Client: The target is a Card1-like endonuclease domain-containing protein from Pseudomonadota.

Its sequence is: MIFNNNDSLQYIKGAWFEEYFFLLAKEIPGIQDIALNIKIDSMQENTEEKNEIDVAILYRNVLYVLECKTVNYNKQRDKARDALYKLETLKKLGGLRTQMAFISYHSLPQSVIDRATGAKIKIFEEKDLHNLKAHLEHWMQQ

The starting minibinder is: EAIFLRSPDGATRYLIEYEPGSDRFIIHALDRDNRLRIQQVTADQMRDRIRALERLLERFPDVPISPESRRALREWRRRFLQ

Backbone model:
Amino acid sequence: MIFNNNDSLQYIKGAWFEEYFFLLAKEIPGIQDIALNIKIDSMQENTEEKNEIDVAILYRNVLYVLECKTVNYNKQRDKARDALYKLETLKKLGGLRTQMAFISYHSLPQSVIDRATGAKIKIFEEKDLHNLKAHLEHWMQQ
Amino acid sequence: EAIFLRSPDGATRYLIEYEPGSDRFIIHALDRDNRLRIQQVTADQMRDRIRALERLLERFPDVPISPESRRALREWRRRFLQ
Repeated sequence: MIFNNNDSLQYIKGAWFEEYFFLLAKEIPGIQDIALNIKIDSMQENTEEKNEIDVAILYRNVLYVLECKTVNYNKQRDKARDALYKLETLKKLGGLRTQMAFISYHSLPQSVIDRATGAKIKIFEEKDLHNLKAHLEHWMQQ
Repeated sequence: EAIFLRSPDGATRYLIEYEPGSDRFIIHALDRDNRLRIQQVTADQMRDRIRALERLLERFPDVPISPESRRALREWRRRFLQ
């Protein structure tokens, strides 16, 4: 696909990826609830984007909050430092049992992976997308 | 320990968690517009809500509630309403 307009390329946001993930996750047996585009009233943010989480799943009475991103952080290293900030912040607000995942269409820089590991944020990246449903199900059953 | 239930009209979904270390409850309420409110309350503040939850389930016996959630509610009643 050839893009002659940077604005058009930027309009290829994560919305299709969020929908793809939502439809895939709905097929997992035992999900109690799943929702898209959740607005968090408890977060102190000046922008609506920072107050939203892409997906929430309730499974076995545990809340899972997930970000689904199509940004290529290997090409936008400036954004890599802030990629996990929203999830890290929400982890402090939520209950101790709340689980977090970051799902990336592209492979991630090692610095992002290391930071997620330290913050106990689960990573699913490009290499995991082949079998994402099974990976997600296995993770939630742990 | 956690309880998940829907309001009788199905519009609001609640996840209520107990944190023993801080002796607090975390109430997550997701409404029909996907707005999530997270509230921390003390065990003292939770007592009236446990009573209200029991009355709600008696009044609306068709509200789905898992065996896991029912066990948690019985334990919370025993521990916090005595």

Consultant: Every structure and binding outcome here is a computational prediction, with no assay measurement behind it.

Client: Which direction does affinity move with p.Ala2Met in the binder's first strand?

Consultant: Sharply downward, by prediction. In the parent sequence, our best design so far, Ala2 makes a backbone hydrogen bond to target Asn61. With methionine, the binder has no reliable placement, perhaps because the longer side chain lacks room.

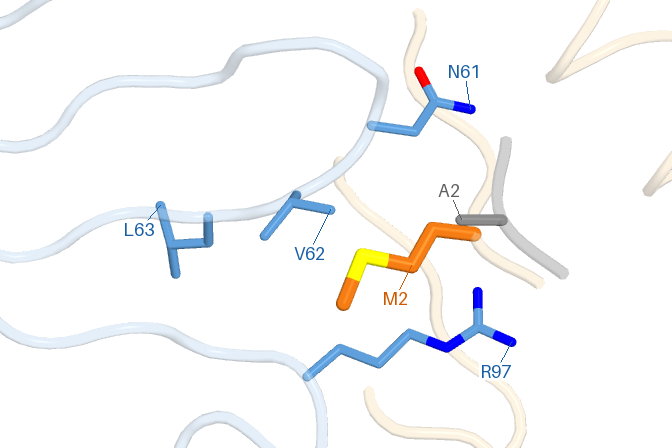
Binder p.Ala2Met near target Asn61 and Arg97, with the old side chain gray, the new one orange and target residues blue. The close-ups each come from a single predicted structure, whose polar contacts are dashed; a bond that most other predictions lack is treated as absent in the text.

Client: Suppose p.Ala2Thr goes in instead. What happens to binding?

Consultant: It is expected to weaken greatly. Binder Thr2 hydrogen-bonds to target Asn61 and Arg97 and rests against the latter, but binder Ser69 loses its bond to Asn61. Both larger replacements fare badly, suggesting that this position suits a small residue. Alanine stays.

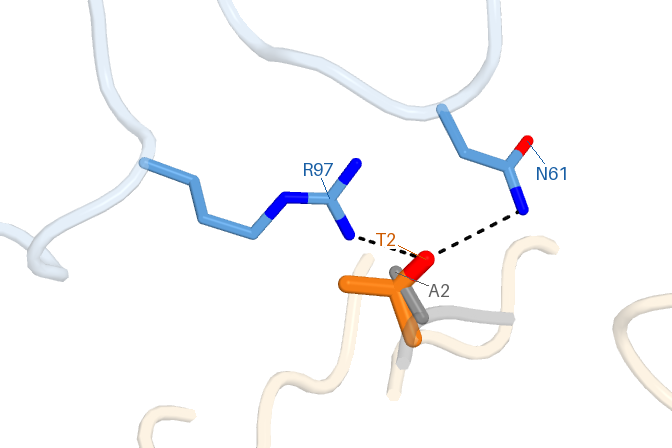
Binder p.Ala2Thr beside target Asn61 and Arg97.

Client: Tag p.Asn34Tyr, in the fourth strand, as better, worse or tie.

Consultant: Worse, by a large predicted margin. Binder Asn34 hydrogen-bonds to the backbone of target Leu36, lies against target Ile38 and pairs backbone to backbone with target Lys39. Tyrosine yields no convincing complex; its bulky ring may disturb that close fit.

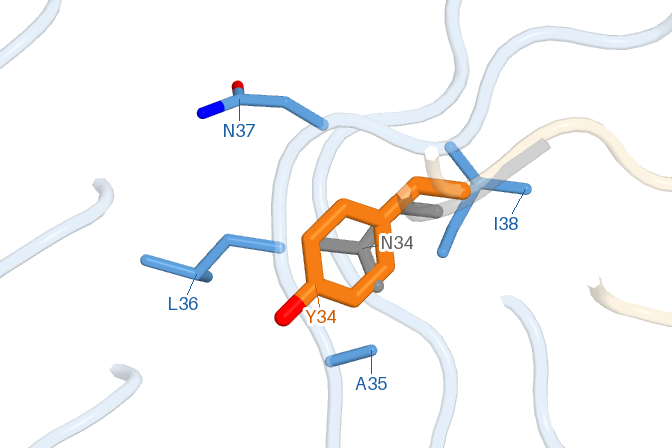
Binder p.Asn34Tyr with target Leu36, Asn37 and Ile38.

Client: I'm deciding whether to order p.Glu1Met, p.Leu15Arg, p.His28Lys and p.Ile38Val together. Does that bind better or worse than the parent sequence?

Consultant: Much worse; predicted binding drops and the docking becomes uncertain. In the parent sequence, second-strand Leu15 sits against target Leu58 and Asn61, while His28 grazes target Leu63. Binder Glu1 hardly reaches the target, and binder Ile38 makes a backbone hydrogen bond to target Ser42. Placing charges beside those target leucines may be costly, though no mutation is isolated.

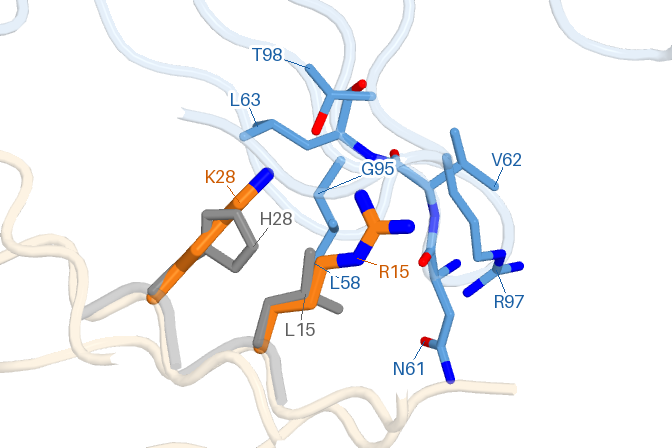
Binder p.Leu15Arg and p.His28Lys overlaid on the parent's pose, near target Leu58, Asn61 and Leu63.

Client: Would you expect p.Phe4Gln, p.His28Phe, p.Leu30Met and p.Glu68Ser together to destabilise the complex?

Consultant: Yes, it is predicted to be less stable. Binder Phe4 contacts target Gln32 and Leu58, whereas glutamine keeps only Leu58. Binder Ser68 largely gives up glutamate's contact with target Asn61, and binder Glu19 loses its hydrogen bond to the target's Leu96 backbone. However, binder Phe28 settles against target Leu63 and Gly94, and Met30 preserves the contact with target Ile38. The set is dropped, with its individual effects unresolved.

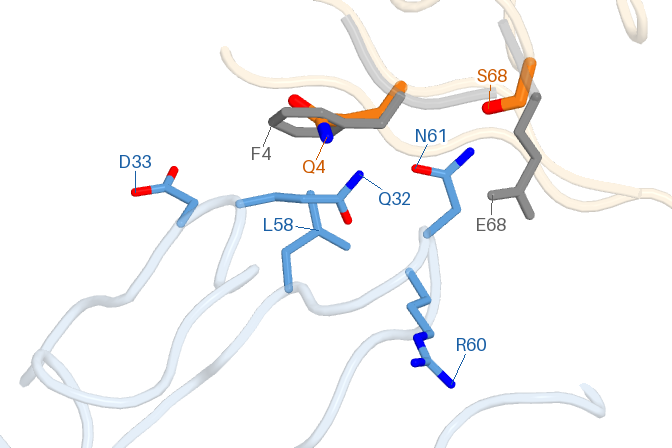
Binder p.Phe4Gln and p.Glu68Ser with target Gln32, Leu58 and Asn61.

Client: Which way does affinity move with p.Phe4Ile alone, in the first strand?

Consultant: Steeply downward in the prediction. Phenylalanine's packing against target Gln32 and Leu58 gives way to a complex with no dependable arrangement. Isoleucine is hydrophobic too, so the ring's shape or reach probably matters.

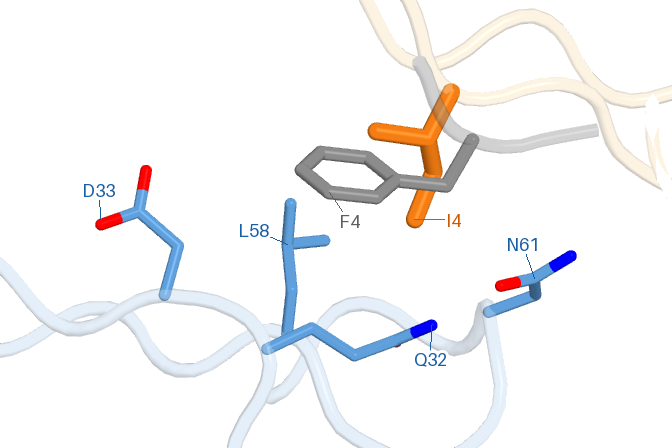
Binder p.Phe4Ile near target Gln32, Asp33 and Leu58.

Client: Suppose we introduce p.Arg6His, p.Ile26Leu, p.His28Gln and p.Glu68Gln. What happens to binding?

Consultant: It is predicted to weaken. Binder Arg6, in the first strand, forms a salt bridge with target Asp33 and a hydrogen bond to the target's Gln32 backbone; the shorter histidine holds neither. Binder position 26 shifts from target Gly95 to Gly94, Gln28 only brushes target Leu63, and Gln68 still meets target Asn61. Binder Glu19 again loses its hydrogen bond. The missing polar links are a plausible cause, and the parent sequence stands.

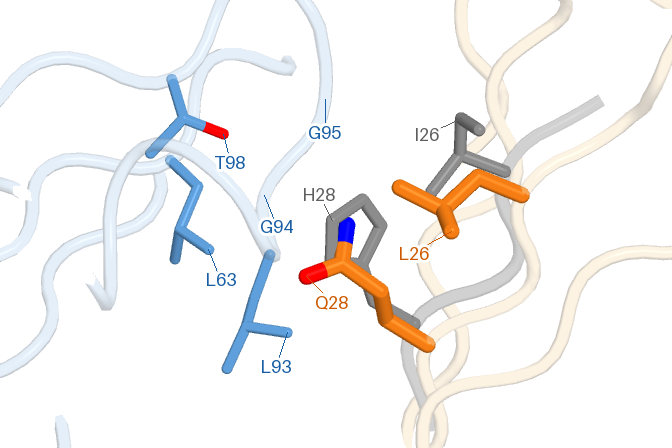
Binder p.Ile26Leu and p.His28Gln with target Leu63, Gly94 and Gly95.

Client: Better, worse or tie for p.His28Phe by itself, in the third strand?

Consultant: Better, as modelled. Histidine only skims target Leu63, Gly95 and Thr98, while phenylalanine packs against Leu63 and Gly94. A nonpolar ring seems to suit this leucine and the exposed glycine backbone, even though binder Arg35 stops leaning on target Lys39. Its companions in the earlier round apparently mask the benefit. Phe28 joins the parent sequence.

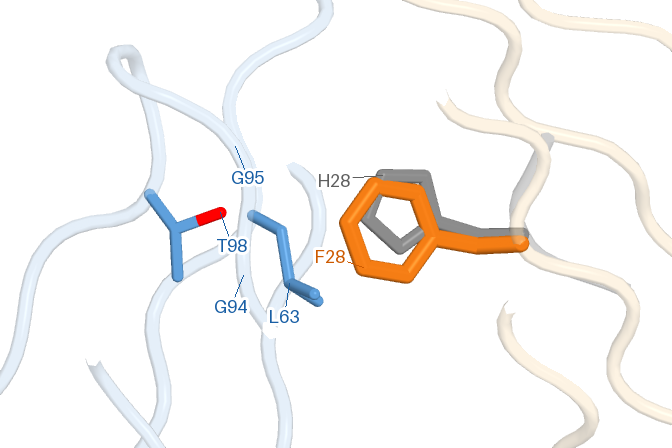
Binder p.His28Phe with target Leu63, Gly94, Gly95 and Thr98.

Client: I might order p.Glu1Lys, p.Phe4Met, p.Phe28Ile and p.Leu36Tyr together. Is that better or worse than the parent sequence?

Consultant: Far worse for predicted binding, with no credible placement. Binder Glu1 is marginal, but the set removes the rings resting on target Leu58 and Leu63. It also enlarges binder Leu36, which touches target Ile38 and pairs with the backbone of target Lys39 and Asp41. Any of these disruptions could be responsible.

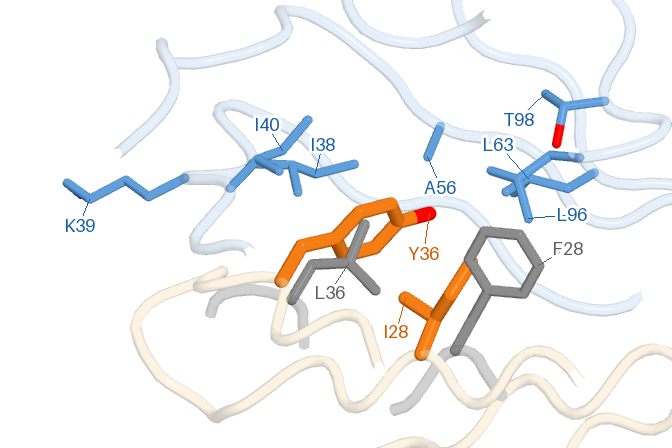
Binder p.Leu36Tyr and p.Phe28Ile near target Ile38, Ile40 and Leu63.

Client: Would you expect p.Ser69Met, in the second helix, to destabilise the complex?

Consultant: Yes, severely, according to the prediction. Serine hydrogen-bonds to target Asn61, while methionine finds no lasting partner. Binder Arg6 also loses its salt bridge to target Asp33. New contacts from binder Glu17 to the target's Leu96 backbone and from binder Phe28 to target Gly95 do not compensate. Position 69 seems to need a hydrogen-bonding group.

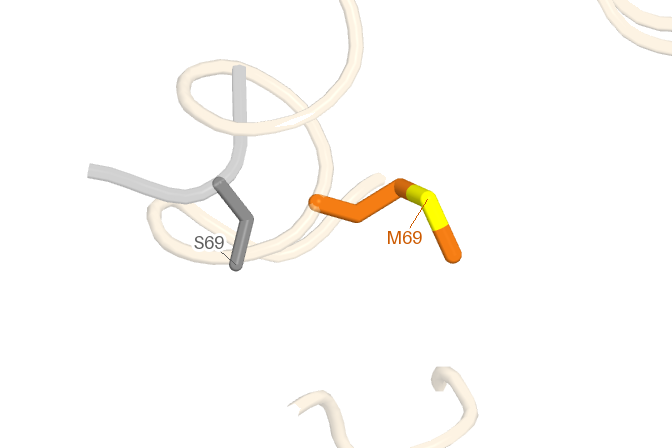
Binder p.Ser69Met, with the old binder overlaid on the new pose and no target residue close enough to draw.

Client: Which direction does affinity take with p.Gln40Arg, in the fourth strand?

Consultant: Upward, by prediction. Glutamine has no consistent target contact, but arginine hydrogen-bonds to the backbone of target Leu93 and Gly94. Its long, positive side chain is well suited to reaching carbonyl oxygens where a target helix ends, which may explain the gain. Arg40 is carried forward with Phe28.

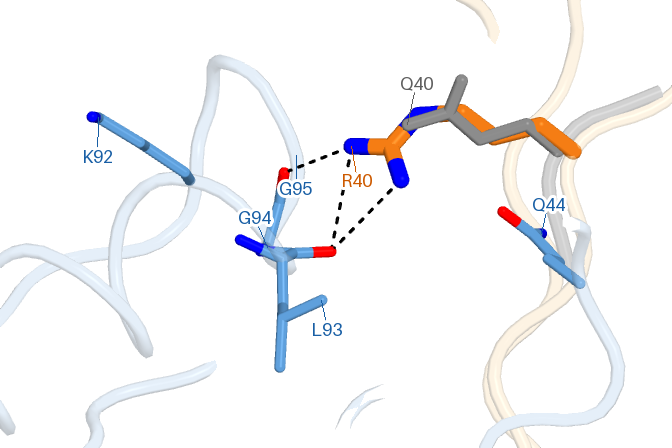
Binder p.Gln40Arg near target Lys92, Leu93 and Gly94.

Client: Suppose p.Val63Ile is added. What happens to binding?

Consultant: Little change is expected. Neither side chain at this binder loop position engages the target, so the extra carbon presumably has nothing to offer the interface. Valine stays.

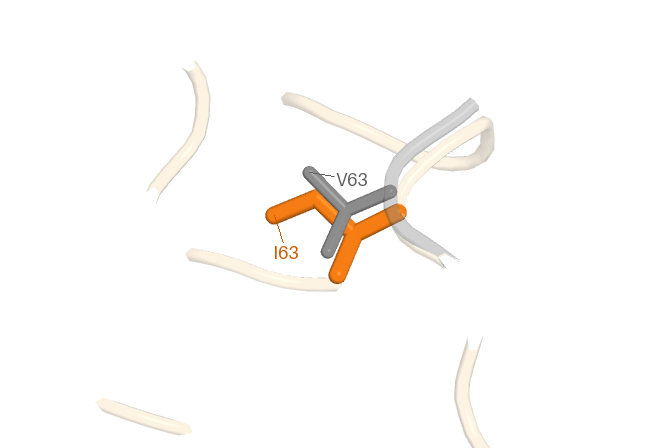
Binder p.Val63Ile, with no target residue within drawing distance.

Client: How would you tag p.Phe4Trp, p.Glu17Ser, p.Asn34Ser and p.Leu36Tyr combined: better, worse or tie?

Consultant: Worse, with a large predicted loss and no trustworthy docking. In the parent sequence, Phe4 meets target Gln32 and Leu58, Glu17 meets target Arg97, and Asn34 and Leu36 run along target Ile38 and its neighbours. Enlarging two side chains while shortening two others may spoil that fit, but the blame cannot be divided.

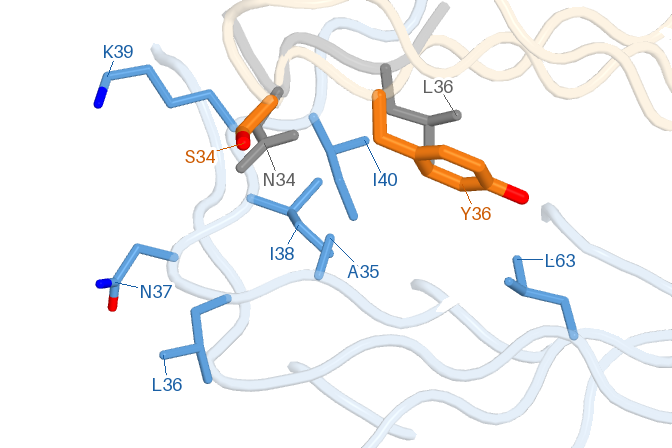
Binder p.Leu36Tyr and p.Asn34Ser with target Leu36, Ile38, Lys39 and Ile40.

Client: I'm weighing an order for p.Glu19Asp, p.Asn34Lys, p.Arg40Met and p.Glu68Gln together. Does it bind better or worse?

Consultant: Much worse; computed binding drops. Binder Met40 cannot make arginine's bonds to target Leu93 and Gly94, and the shorter Asp19 leaves target Leu96. Binder Lys34 keeps asparagine's hydrogen bonds but loses its packing with target Ile38, while binder Arg6 loses its bond to target Gln32. Gains elsewhere, including a bond from binder Gln68 to the target's Arg60 backbone, appear insufficient. The set is discarded.

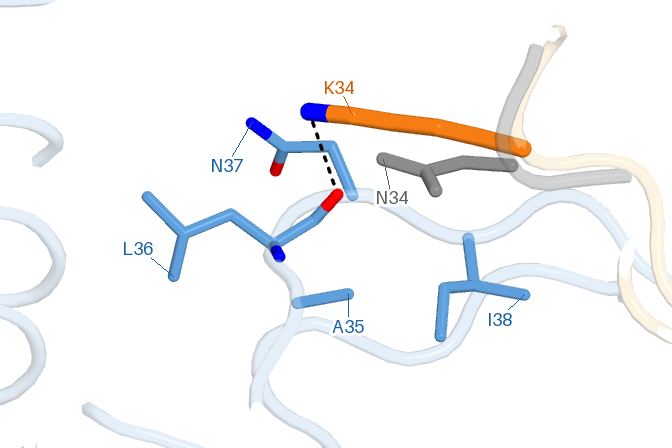
Binder p.Asn34Lys beside target Leu36, Asn37 and Ile38.

Client: Would p.Gln45Glu, p.Arg49His, p.Leu53Thr and p.Ser69Asp together destabilise the complex?

Consultant: No, it is predicted to be stabilised, and all four enter the parent sequence. Binder positions 45, 49 and 53, in the first helix, have no persistent target contact before or after. Binder Asp69 keeps serine's hydrogen bond to target Asn61. A carboxylate may accept that bond more strongly, but the contacts do not establish which mutation helps.

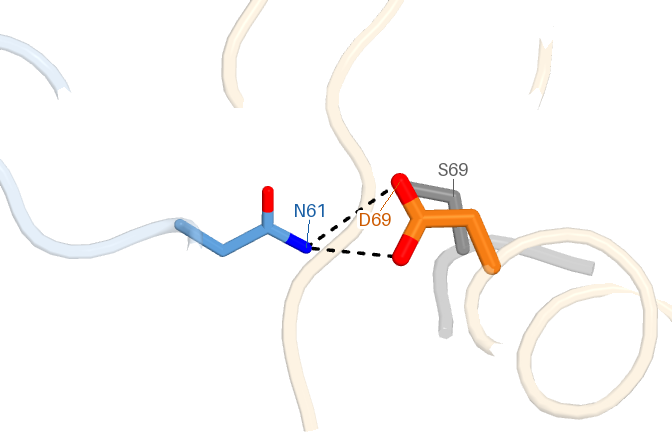
Binder p.Ser69Asp beside target Asn61.

Client: Where does affinity go with p.Leu36Glu, in the fourth strand?

Consultant: Far downward, as modelled. Binder Leu36 nestles against target Ile38 and Ile40 while its backbone pairs with target Lys39 and Asp41. Glutamate leaves no well-defined complex, probably because burying a charge against isoleucines is costly and undermines the pairing.

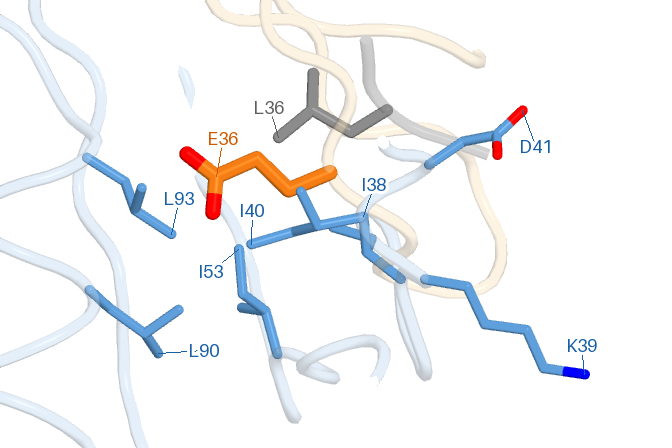
Binder p.Leu36Glu overlaid on the parent's pose, near target Ile38, Lys39, Ile40 and Asp41.

Client: Suppose the same strand carries p.Val41Ile. What happens to binding?

Consultant: Predicted binding is about the same. Although it follows binder Arg40, neither residue holds a target contact. Neighbouring side chains in a strand usually point opposite ways, which could explain this. The mutation is not kept.

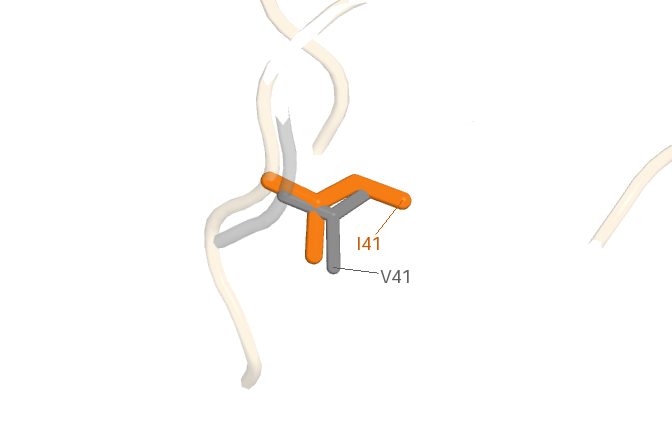
Binder p.Val41Ile, with no target residue near enough to show.

Client: Tag p.Asp48Gly, in the first helix: better, worse or tie.

Consultant: A predicted tie. Neither residue makes a stable contact with the target. Glycine can loosen a helix, but no clear penalty appears here, and the parent sequence keeps aspartate.

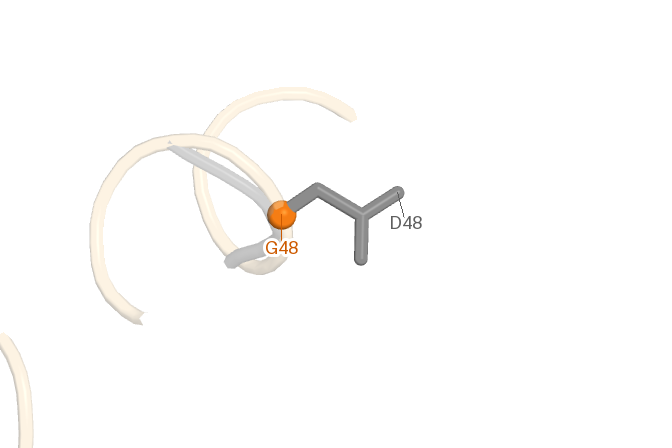
Binder p.Asp48Gly, with no target residue in range.

Client: If I order p.Arg24Val, in the third strand, should it bind better or worse?

Consultant: Worse; predicted binding drops, so arginine stays. Neither residue has a steady partner on the target, so the contacts leave this unexplained.

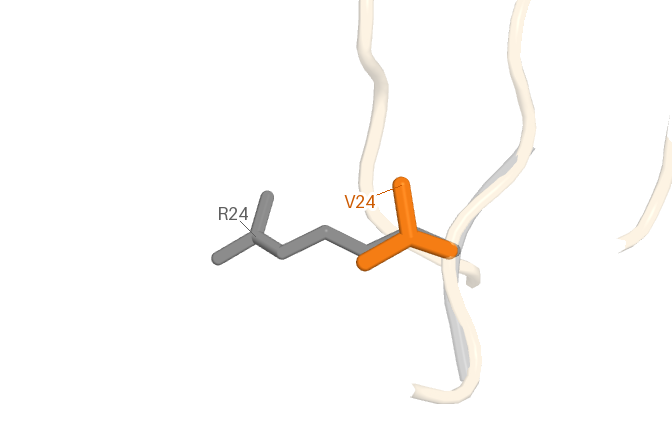
Binder p.Arg24Val, with no target residue close enough to include.

Client: Which design is best overall?

Consultant: The one carrying p.His28Phe, p.Gln40Arg, p.Gln45Glu, p.Arg49His, p.Leu53Thr and p.Ser69Asp. It is predicted to bind far better than the start, with a confidently modelled interface.

Its sequence is: EAIFLRSPDGATRYLIEYEPGSDRFIIFALDRDNRLRIQRVTADEMRDHIRATERLLERFPDVPISPEDRRALREWRRRFLQ

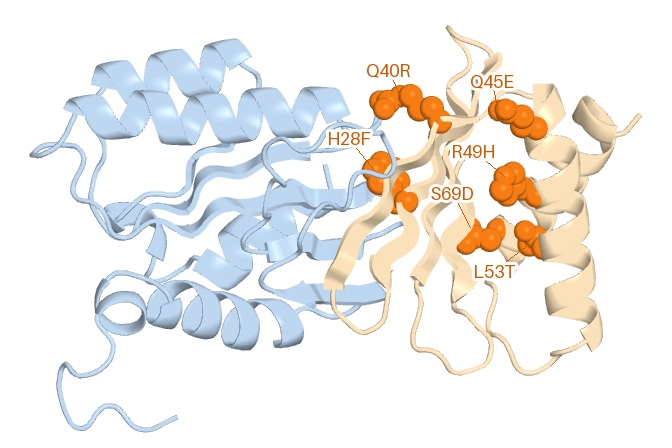
The whole final complex, with the target pale blue, the binder pale orange and side chains that differ from the start as orange spheres.

Client: What does this target want from a binder?

Consultant: The predictions favor a sheet with well-fitted hydrophobic side chains: binder Phe4 and Leu15 against target Leu58, binder Phe28 against target Leu63 and Gly94, and binder Leu30 and Leu36 against target Ile38. Binder Asn34 and Leu36 also pair their backbones with the target's Lys39 to Asp41 stretch.

Around that, they favor polar anchors: binder Arg6 and Arg13 for target Asp33, binder Arg40 for the backbone of target Leu93 and Gly94, and a short hydrogen-bonding residue at binder position 69 for target Asn61.

In the binder, they argue against enlarging Ala2, trading the Phe4 ring for isoleucine, putting tyrosine at 34, placing a negative charge at 36 or making 69 nonpolar. Positions without target contacts deserve care too: some tolerate change, but the predictions favor keeping binder Arg24.